User: The target is an Alphaproteobacteria protein described as the cytotoxic translational repressor of a toxin-antitoxin system.

Target: MRQISYSRSAIRVLRRMPSNVAVLIRSKIEQYAENPVSQANNVRALKGRRGVRLRVGDWRVIMDDDGNVLAVLEIGPRGSVYE

Starting 84-residue minibinder: PLSKYVEGTLMARSLRAIEKLFKEYGVTEEQKESLKNVADEVVFDILAPGKEFFNLEELDETFYEFYKTVKKEIKKRGIKKAFQ

What is the site like?

Advisor: It spans an exposed strand around target Tyr6 and neighboring helices bearing Arg8, Ile11, Arg12, Arg15, Arg16 and Arg26. All structures and binding changes here are predictions, not measurements.

User: The first mutant changes binder Leu15 to Arg and Asn55 to Ser. The originals graze target Arg15 and Ile4, respectively. Is it worth pursuing for binding?

Advisor: Yes, it is predicted to bind better and becomes the best design so far. The new arginine hydrogen-bonds to the backbone of target Leu14 and Met17 and rests against Ser19, while the serine still grazes Ile4. Those bonds may explain the gain, though neither mutation is tested alone.

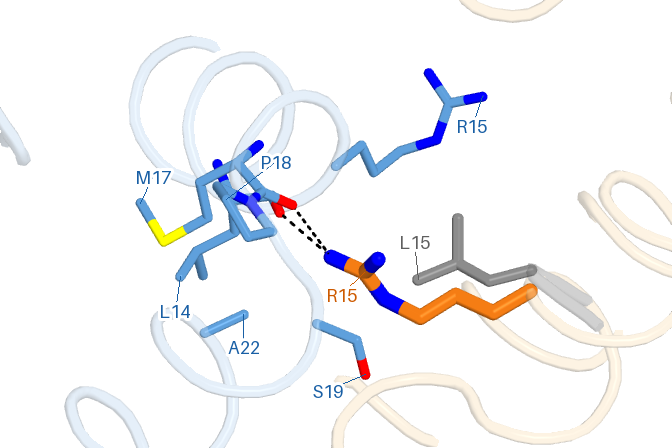
Binder Leu15 to Arg near target Leu14, Met17 and Ser19, with the old side chain gray, the new orange and target residues blue. Here and below, any dashes link polar atoms that lie close in one sampled model; the text counts only contacts that most of the models share.

User: Does binder Arg15 to Leu with Phe44 to Leu sacrifice predicted strength? The arginine makes those backbone bonds, and Phe44 lies against target Arg8, Ile11 and Arg12.

Advisor: Yes, predicted strength falls sharply, and no reliable pose emerges. Losing the bonds and shrinking the ring together may leave too little holding this design in place.

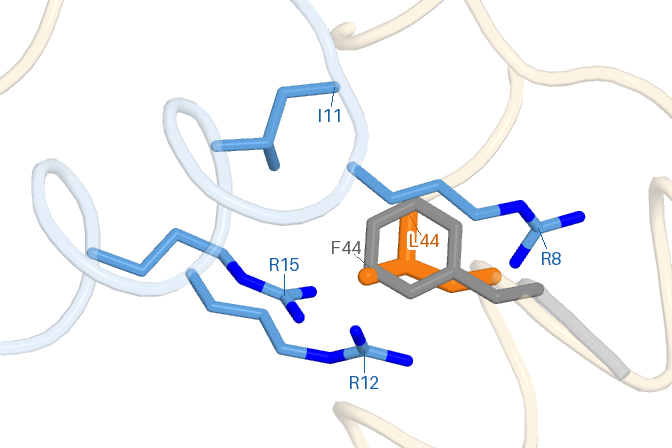
Binder Phe44 to Leu beside target Arg8, Ile11 and Arg12.

User: Is the target predicted to be bound less tightly after binder Gly8 to Trp and Phe54 to His? Their backbones bond to target Arg26 and Tyr6, respectively.

Advisor: Yes, far less tightly in the prediction, with no dependable pose. Tryptophan may not fit where glycine sits, or polar histidine may unsettle the strand pairing.

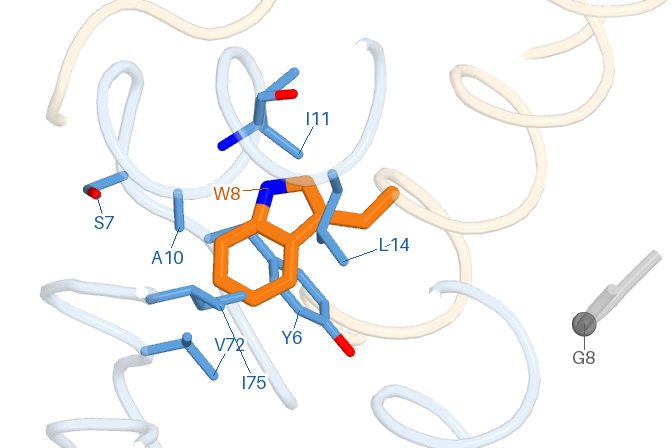
Binder Gly8 to Trp, overlaid on the earlier pose, near target Tyr6, Ile11 and Leu14.

User: Binder Lys4 skims target Met1, and Phe54 pairs with Tyr6. True or false: Lys4 to Tyr with Phe54 to Asn would outperform the best design so far.

Advisor: False, it is expected to underperform badly, and its placement is uncertain. Since Lys4 contributes little contact, suspicion falls on losing the phenylalanine.

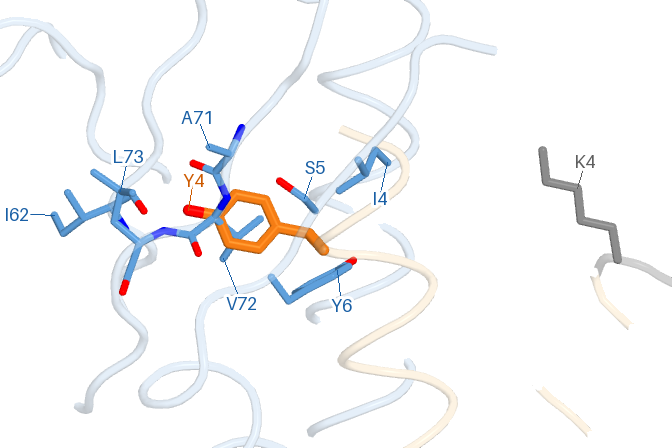
Binder Lys4 to Tyr, overlaid on the earlier pose, near target Ile4, Ser5 and Tyr6.

User: Is the binder worse after Phe44 to Glu and Glu52 to Asn? Phe44 covers target Arg8, Ile11 and Arg12, while Glu52 holds Arg8 by a backbone bond and a salt bridge.

Advisor: Yes, predicted binding is much worse, without a trustworthy pose. Glutamate might seem suited to arginines, but probably cannot replace a ring against their hydrocarbon stems. The Glu52 charge also goes.

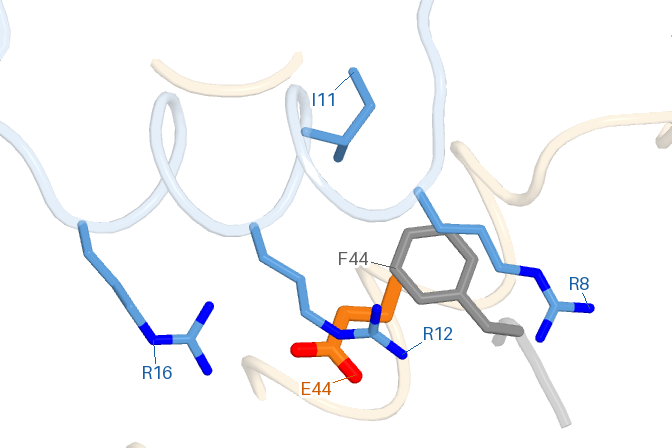
Binder Phe44 to Glu, overlaid on the earlier pose, near target Arg8, Ile11 and Arg12.

User: Is binder Leu10 to Ile with Phe54 to Ile worth pursuing? Leu10 brushes target Arg26, and Phe54 pairs with Tyr6.

Advisor: No, modelled binding is far worse, and no convincing pose forms. Isoleucine is hydrophobic and suits strands, so position 54 may need the ring itself, although the other mutation could contribute.

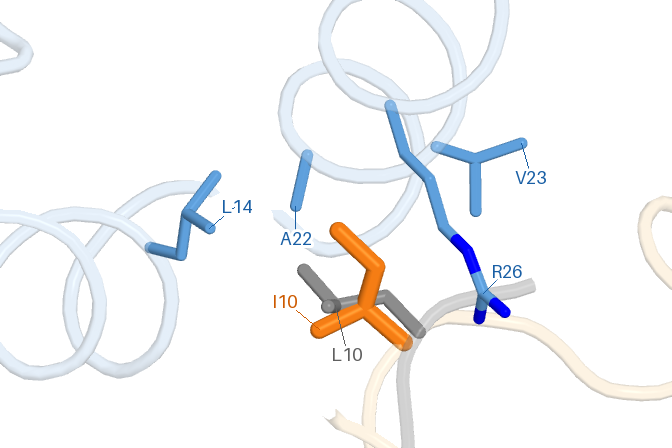
Binder Leu10 to Ile near target Ala22, Val23 and Arg26.

User: Does binder Glu33 to Arg with Lys51 to Glu cost modelled strength? Glu33 forms a salt bridge with target Arg16, and the Lys51 backbone bonds to Arg8.

Advisor: Yes, predicted strength drops. Glu51 keeps the backbone bond, but Arg33 finds no stable partner, and binder Glu52 loses its salt bridge to target Arg8. Placing a positive charge near target Arg16 plausibly hurts.

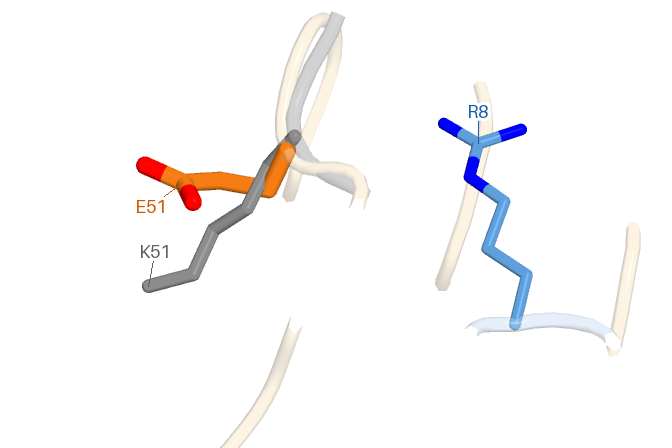
Binder Lys51 to Glu beside target Arg8.

User: Is the target expected to be held less tightly after binder Ile46 to Lys and Leu47 to Lys? Neither original touches it consistently.

Advisor: No, much more tightly by prediction, making this the best design so far. Neither lysine makes steady contact, but the pose shifts. Binder Val6 now meets target Val23, Arg26 and Ser27, while binder Leu56 leaves Tyr6 and Arg26. The effect seems indirect, perhaps through altered packing within the binder.

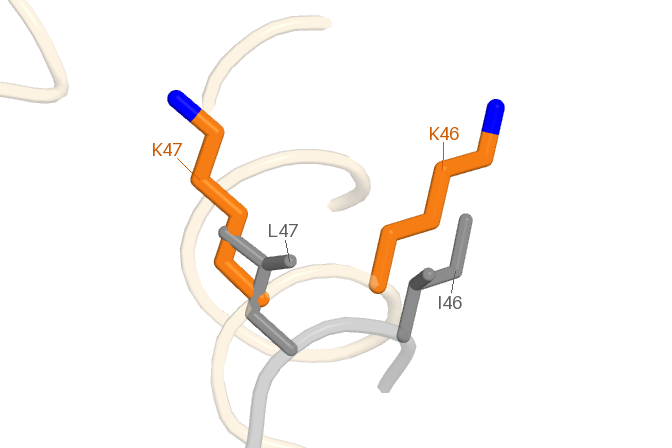
Binder Ile46 to Lys and Leu47 to Lys, with no target residue close enough to draw.

User: Binder Phe44 now covers target Arg8, Ile11, Arg12 and Arg15, and Phe53 covers Ser5, Ser7 and Leu73. True or false: Phe44 to Ala with Phe53 to Ser would beat the best design so far.

Advisor: False, it is predicted to underperform. Alanine only grazes target Arg8, and serine hardly reaches Ser5 and Tyr6. Both are probably too small to cover these surfaces.

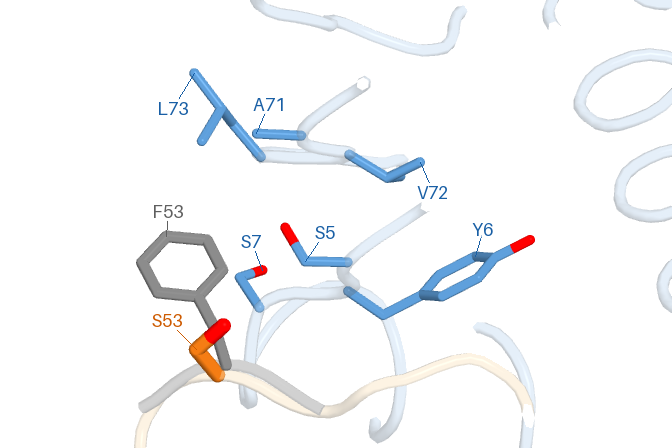
Binder Phe53 to Ser near target Ser5, Ser7 and Leu73.

User: Is the binder worse after Asp40 to Glu and Phe63 to Leu? Asp40 forms salt bridges with target Arg12, Arg15 and Arg16, and Phe63 nestles against Ile11, Leu14 and Arg15.

Advisor: Yes, computed binding is far worse. Glu40 keeps all three bridges, but Leu63 reaches only target Arg15, and binder Val6 loses its contacts. Lost hydrophobic packing is the likelier cause.

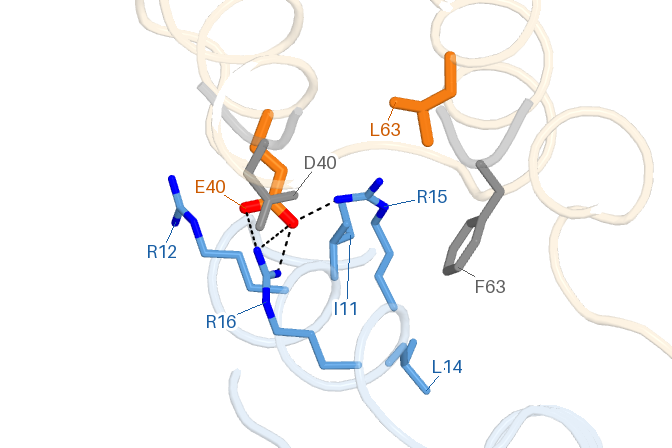
Binder Asp40 to Glu and Phe63 to Leu beside target Ile11, Arg12, Leu14, Arg15 and Arg16.

User: Is binder Ala48 to Glu with Phe63 to Leu worth pursuing? The Ala48 backbone bonds to target Arg8, and Phe63 sits against Ile11, Leu14 and Arg15.

Advisor: No, it is expected to bind far worse. Glu48 merely brushes target Arg8, and Leu63 has no lasting contact. A new salt bridge from binder Glu41 to target Arg12 apparently cannot compensate.

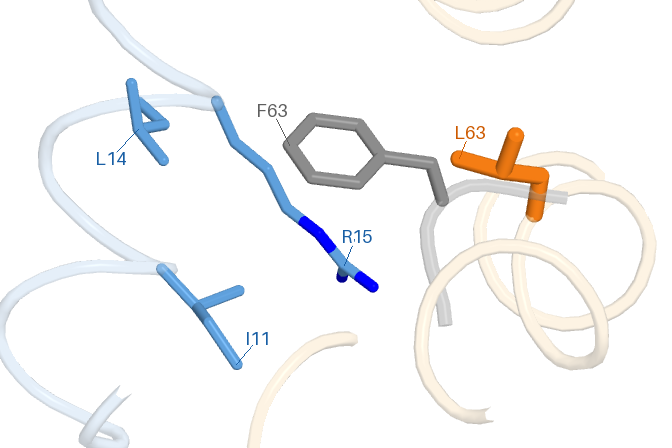
Binder Phe63 to Leu near target Ile11, Leu14 and Arg15.

User: Does binder Val6 to Trp with Glu33 to Asp sacrifice computed strength? Val6 touches target Val23, Arg26 and Ser27, and Glu33 pairs with Arg16.

Advisor: No, predicted strength is roughly preserved, so the best design so far stands. Trp6 lies along target Arg26, Ser27 and Glu30, hydrogen-bonding to the last, while the shorter Asp33 loses its bridge. Gain and loss may cancel.

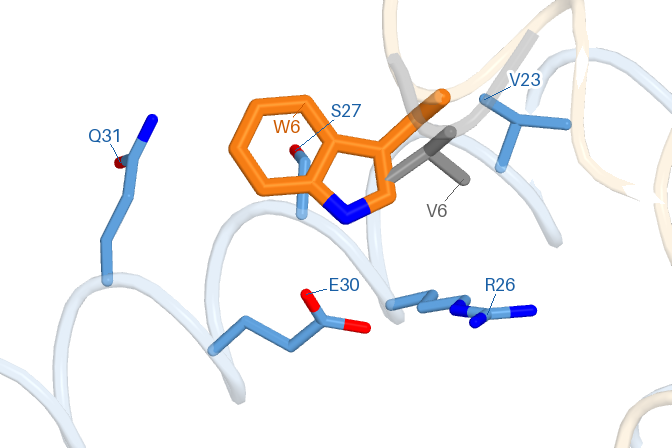
Binder Val6 to Trp beside target Arg26, Ser27 and Glu30.

User: Will predicted binding loosen after binder Phe44 to Asn and Phe63 to Tyr? Both rings touch target Ile11 and Arg15, among other residues.

Advisor: Yes, greatly, in the model. Asn44 hydrogen-bonds to target Arg15, and Tyr63 to the backbone of Leu14 and Arg15, but both lose Ile11. Polar bonds seem a poor exchange for that hydrophobic cover.

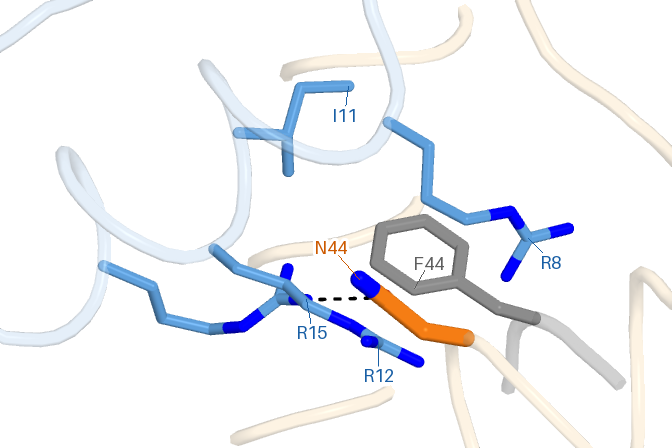
Binder Phe44 to Asn near target Arg8, Ile11, Arg12 and Arg15.

User: Take binder Arg15 to Leu and Phe44 to Leu again, now with Lys46 and Lys47 present. The arginine bonds to the backbone of target Leu14, Arg15 and Met17, and the ring spans Arg8, Ile11, Arg12 and Arg15. True or false: this would outperform the best design so far.

Advisor: True, it is predicted to outperform it and takes its place. Leu15 touches target Ser19, Leu44 rests on Arg12 and Arg15, and binder Glu19 gains hydrogen bonds to target Ser19. The same pair lost its pose earlier, so the lysines apparently change what is tolerated, perhaps through the shifted pose.

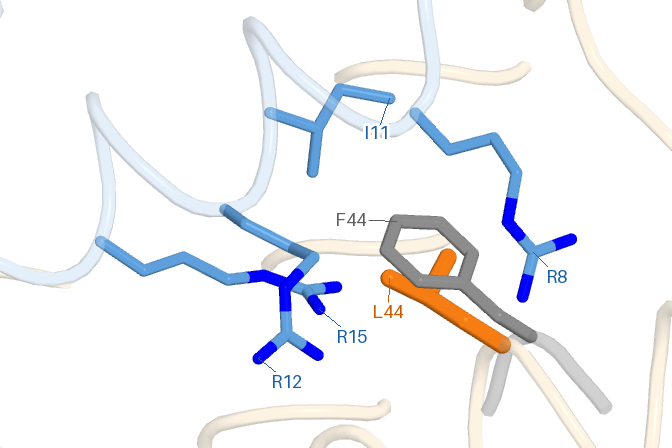
Binder Phe44 to Leu beside target Arg8, Arg12 and Arg15.

User: Is the binder worse after Asp40 to Asn and Phe54 to His? Asp40 bridges target Arg12, Arg15 and Arg16, while Phe54 pairs with Tyr6 and touches Arg8 and Ile11.

Advisor: Yes, predicted binding is much worse, with no credible pose. Neutral asparagine cannot form salt bridges, and histidine is more polar than phenylalanine. Either could be responsible.

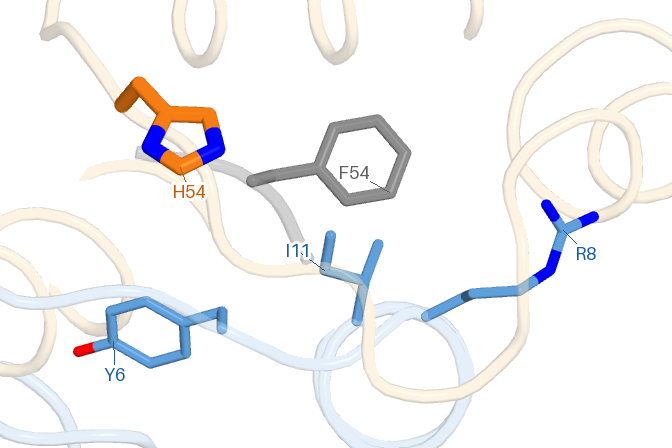
Binder Phe54 to His, overlaid on the earlier pose, near target Tyr6, Arg8 and Ile11.

User: Is binder Leu2 to Ile with Glu52 to Ala worth pursuing? Leu2 touches target Glu30 and Gln31, and Glu52 now holds Arg8 only backbone to backbone.

Advisor: Not for binding, which is predicted to be about unchanged, so neither mutation is kept. Ile2 meets target Leu24 instead. Ala52 retains the backbone bond, suggesting the acidic side chain is dispensable in this design.

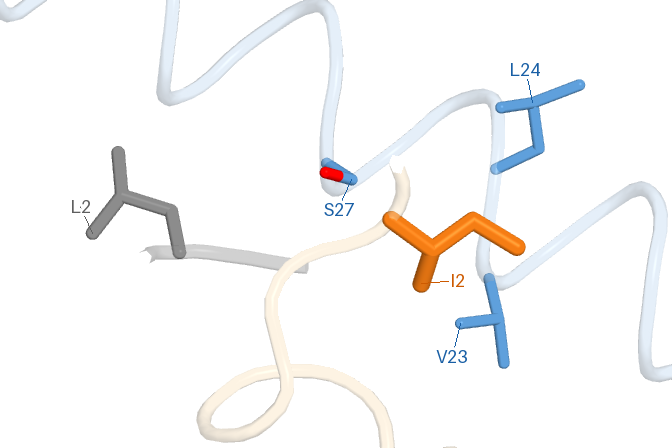
Binder Leu2 to Ile near target Val23, Leu24 and Ser27, with the old binder overlaid on the new pose.

User: Does binder Phe63 to Leu with Phe66 to Glu sacrifice modelled strength? Both rings lie against target Arg15, and Phe63 also meets Ile11 and Leu14.

Advisor: Yes, the predicted loss is large. The pose shifts, Leu63 scarcely reaches target Arg15, and Glu66 makes no steady contact. That arginine seems to favor aromatic cover here over another acid.

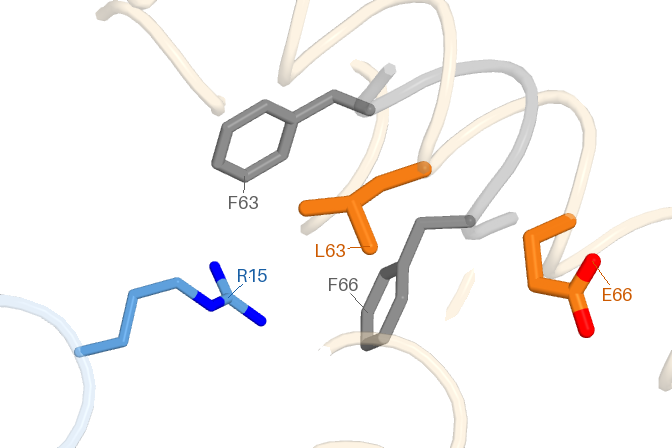
Binder Phe63 to Leu and Phe66 to Glu near target Arg15, with the old binder overlaid on the new pose.

User: Is the target predicted to be bound less tightly after binder Val6 to Gly and Lys36 to Tyr? Val6 touches target Val23, Arg26 and Ser27, while Lys36 bonds to the Arg15 backbone and leans on Arg16.

Advisor: Yes, less tightly by prediction. Gly6 only skims target Val23, and Tyr36 keeps Arg16 but loses the hydrogen bond. Both losses probably matter, despite new contacts from binder Tyr5.

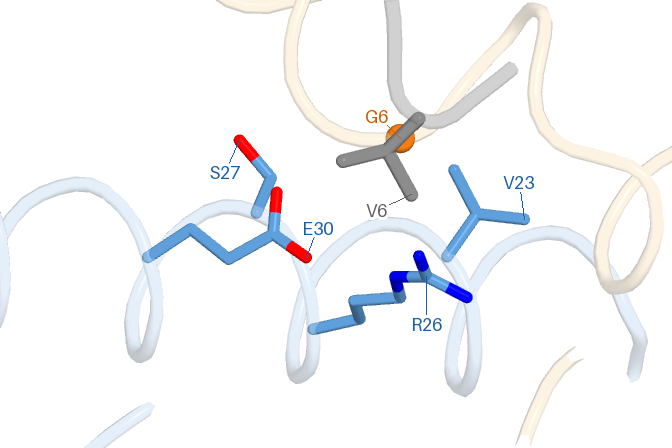
Binder Val6 to Gly near target Val23, Arg26 and Ser27.

User: Which design is best overall?

Advisor: The one carrying Phe44 to Leu, Ile46 to Lys, Leu47 to Lys and Asn55 to Ser, with binder Leu15 restored. It is predicted to bind far better than the start, with a confidently modelled interface.

Final sequence: PLSKYVEGTLMARSLRAIEKLFKEYGVTEEQKESLKNVADEVVLDKKAPGKEFFSLEELDETFYEFYKTVKKEIKKRGIKKAFQ

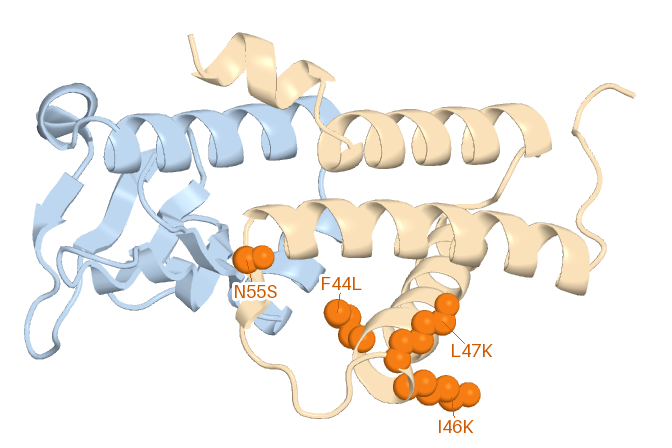
The final complex, with the target pale blue, the binder pale orange and side chains differing from the start as orange spheres.

User: What does this target want from a binder?

Advisor: The predictions favor strand pairing with target Tyr6, hydrophobic cover around Ile11, Leu14 and Arg15, and acids facing the arginines. On the binder, that means phenylalanines at 54 and 63, supported by Phe53 and Phe66, with Asp40 bridging three arginines and Glu33 and Asp45 alongside. Position 44 suits a sizable hydrophobic residue, with leucine succeeding only once Lys46 and Lys47 are present. Those lysines are favored despite making no steady contact, and position 6 seems to need a side chain that reaches the target helix.

The predictions disfavor replacing Phe54 or Phe63, putting small or polar residues at 44, and removing the negative charge at 40 or reversing it at 33. Because every mutant pairs two mutations, these preferences for single positions remain inferences.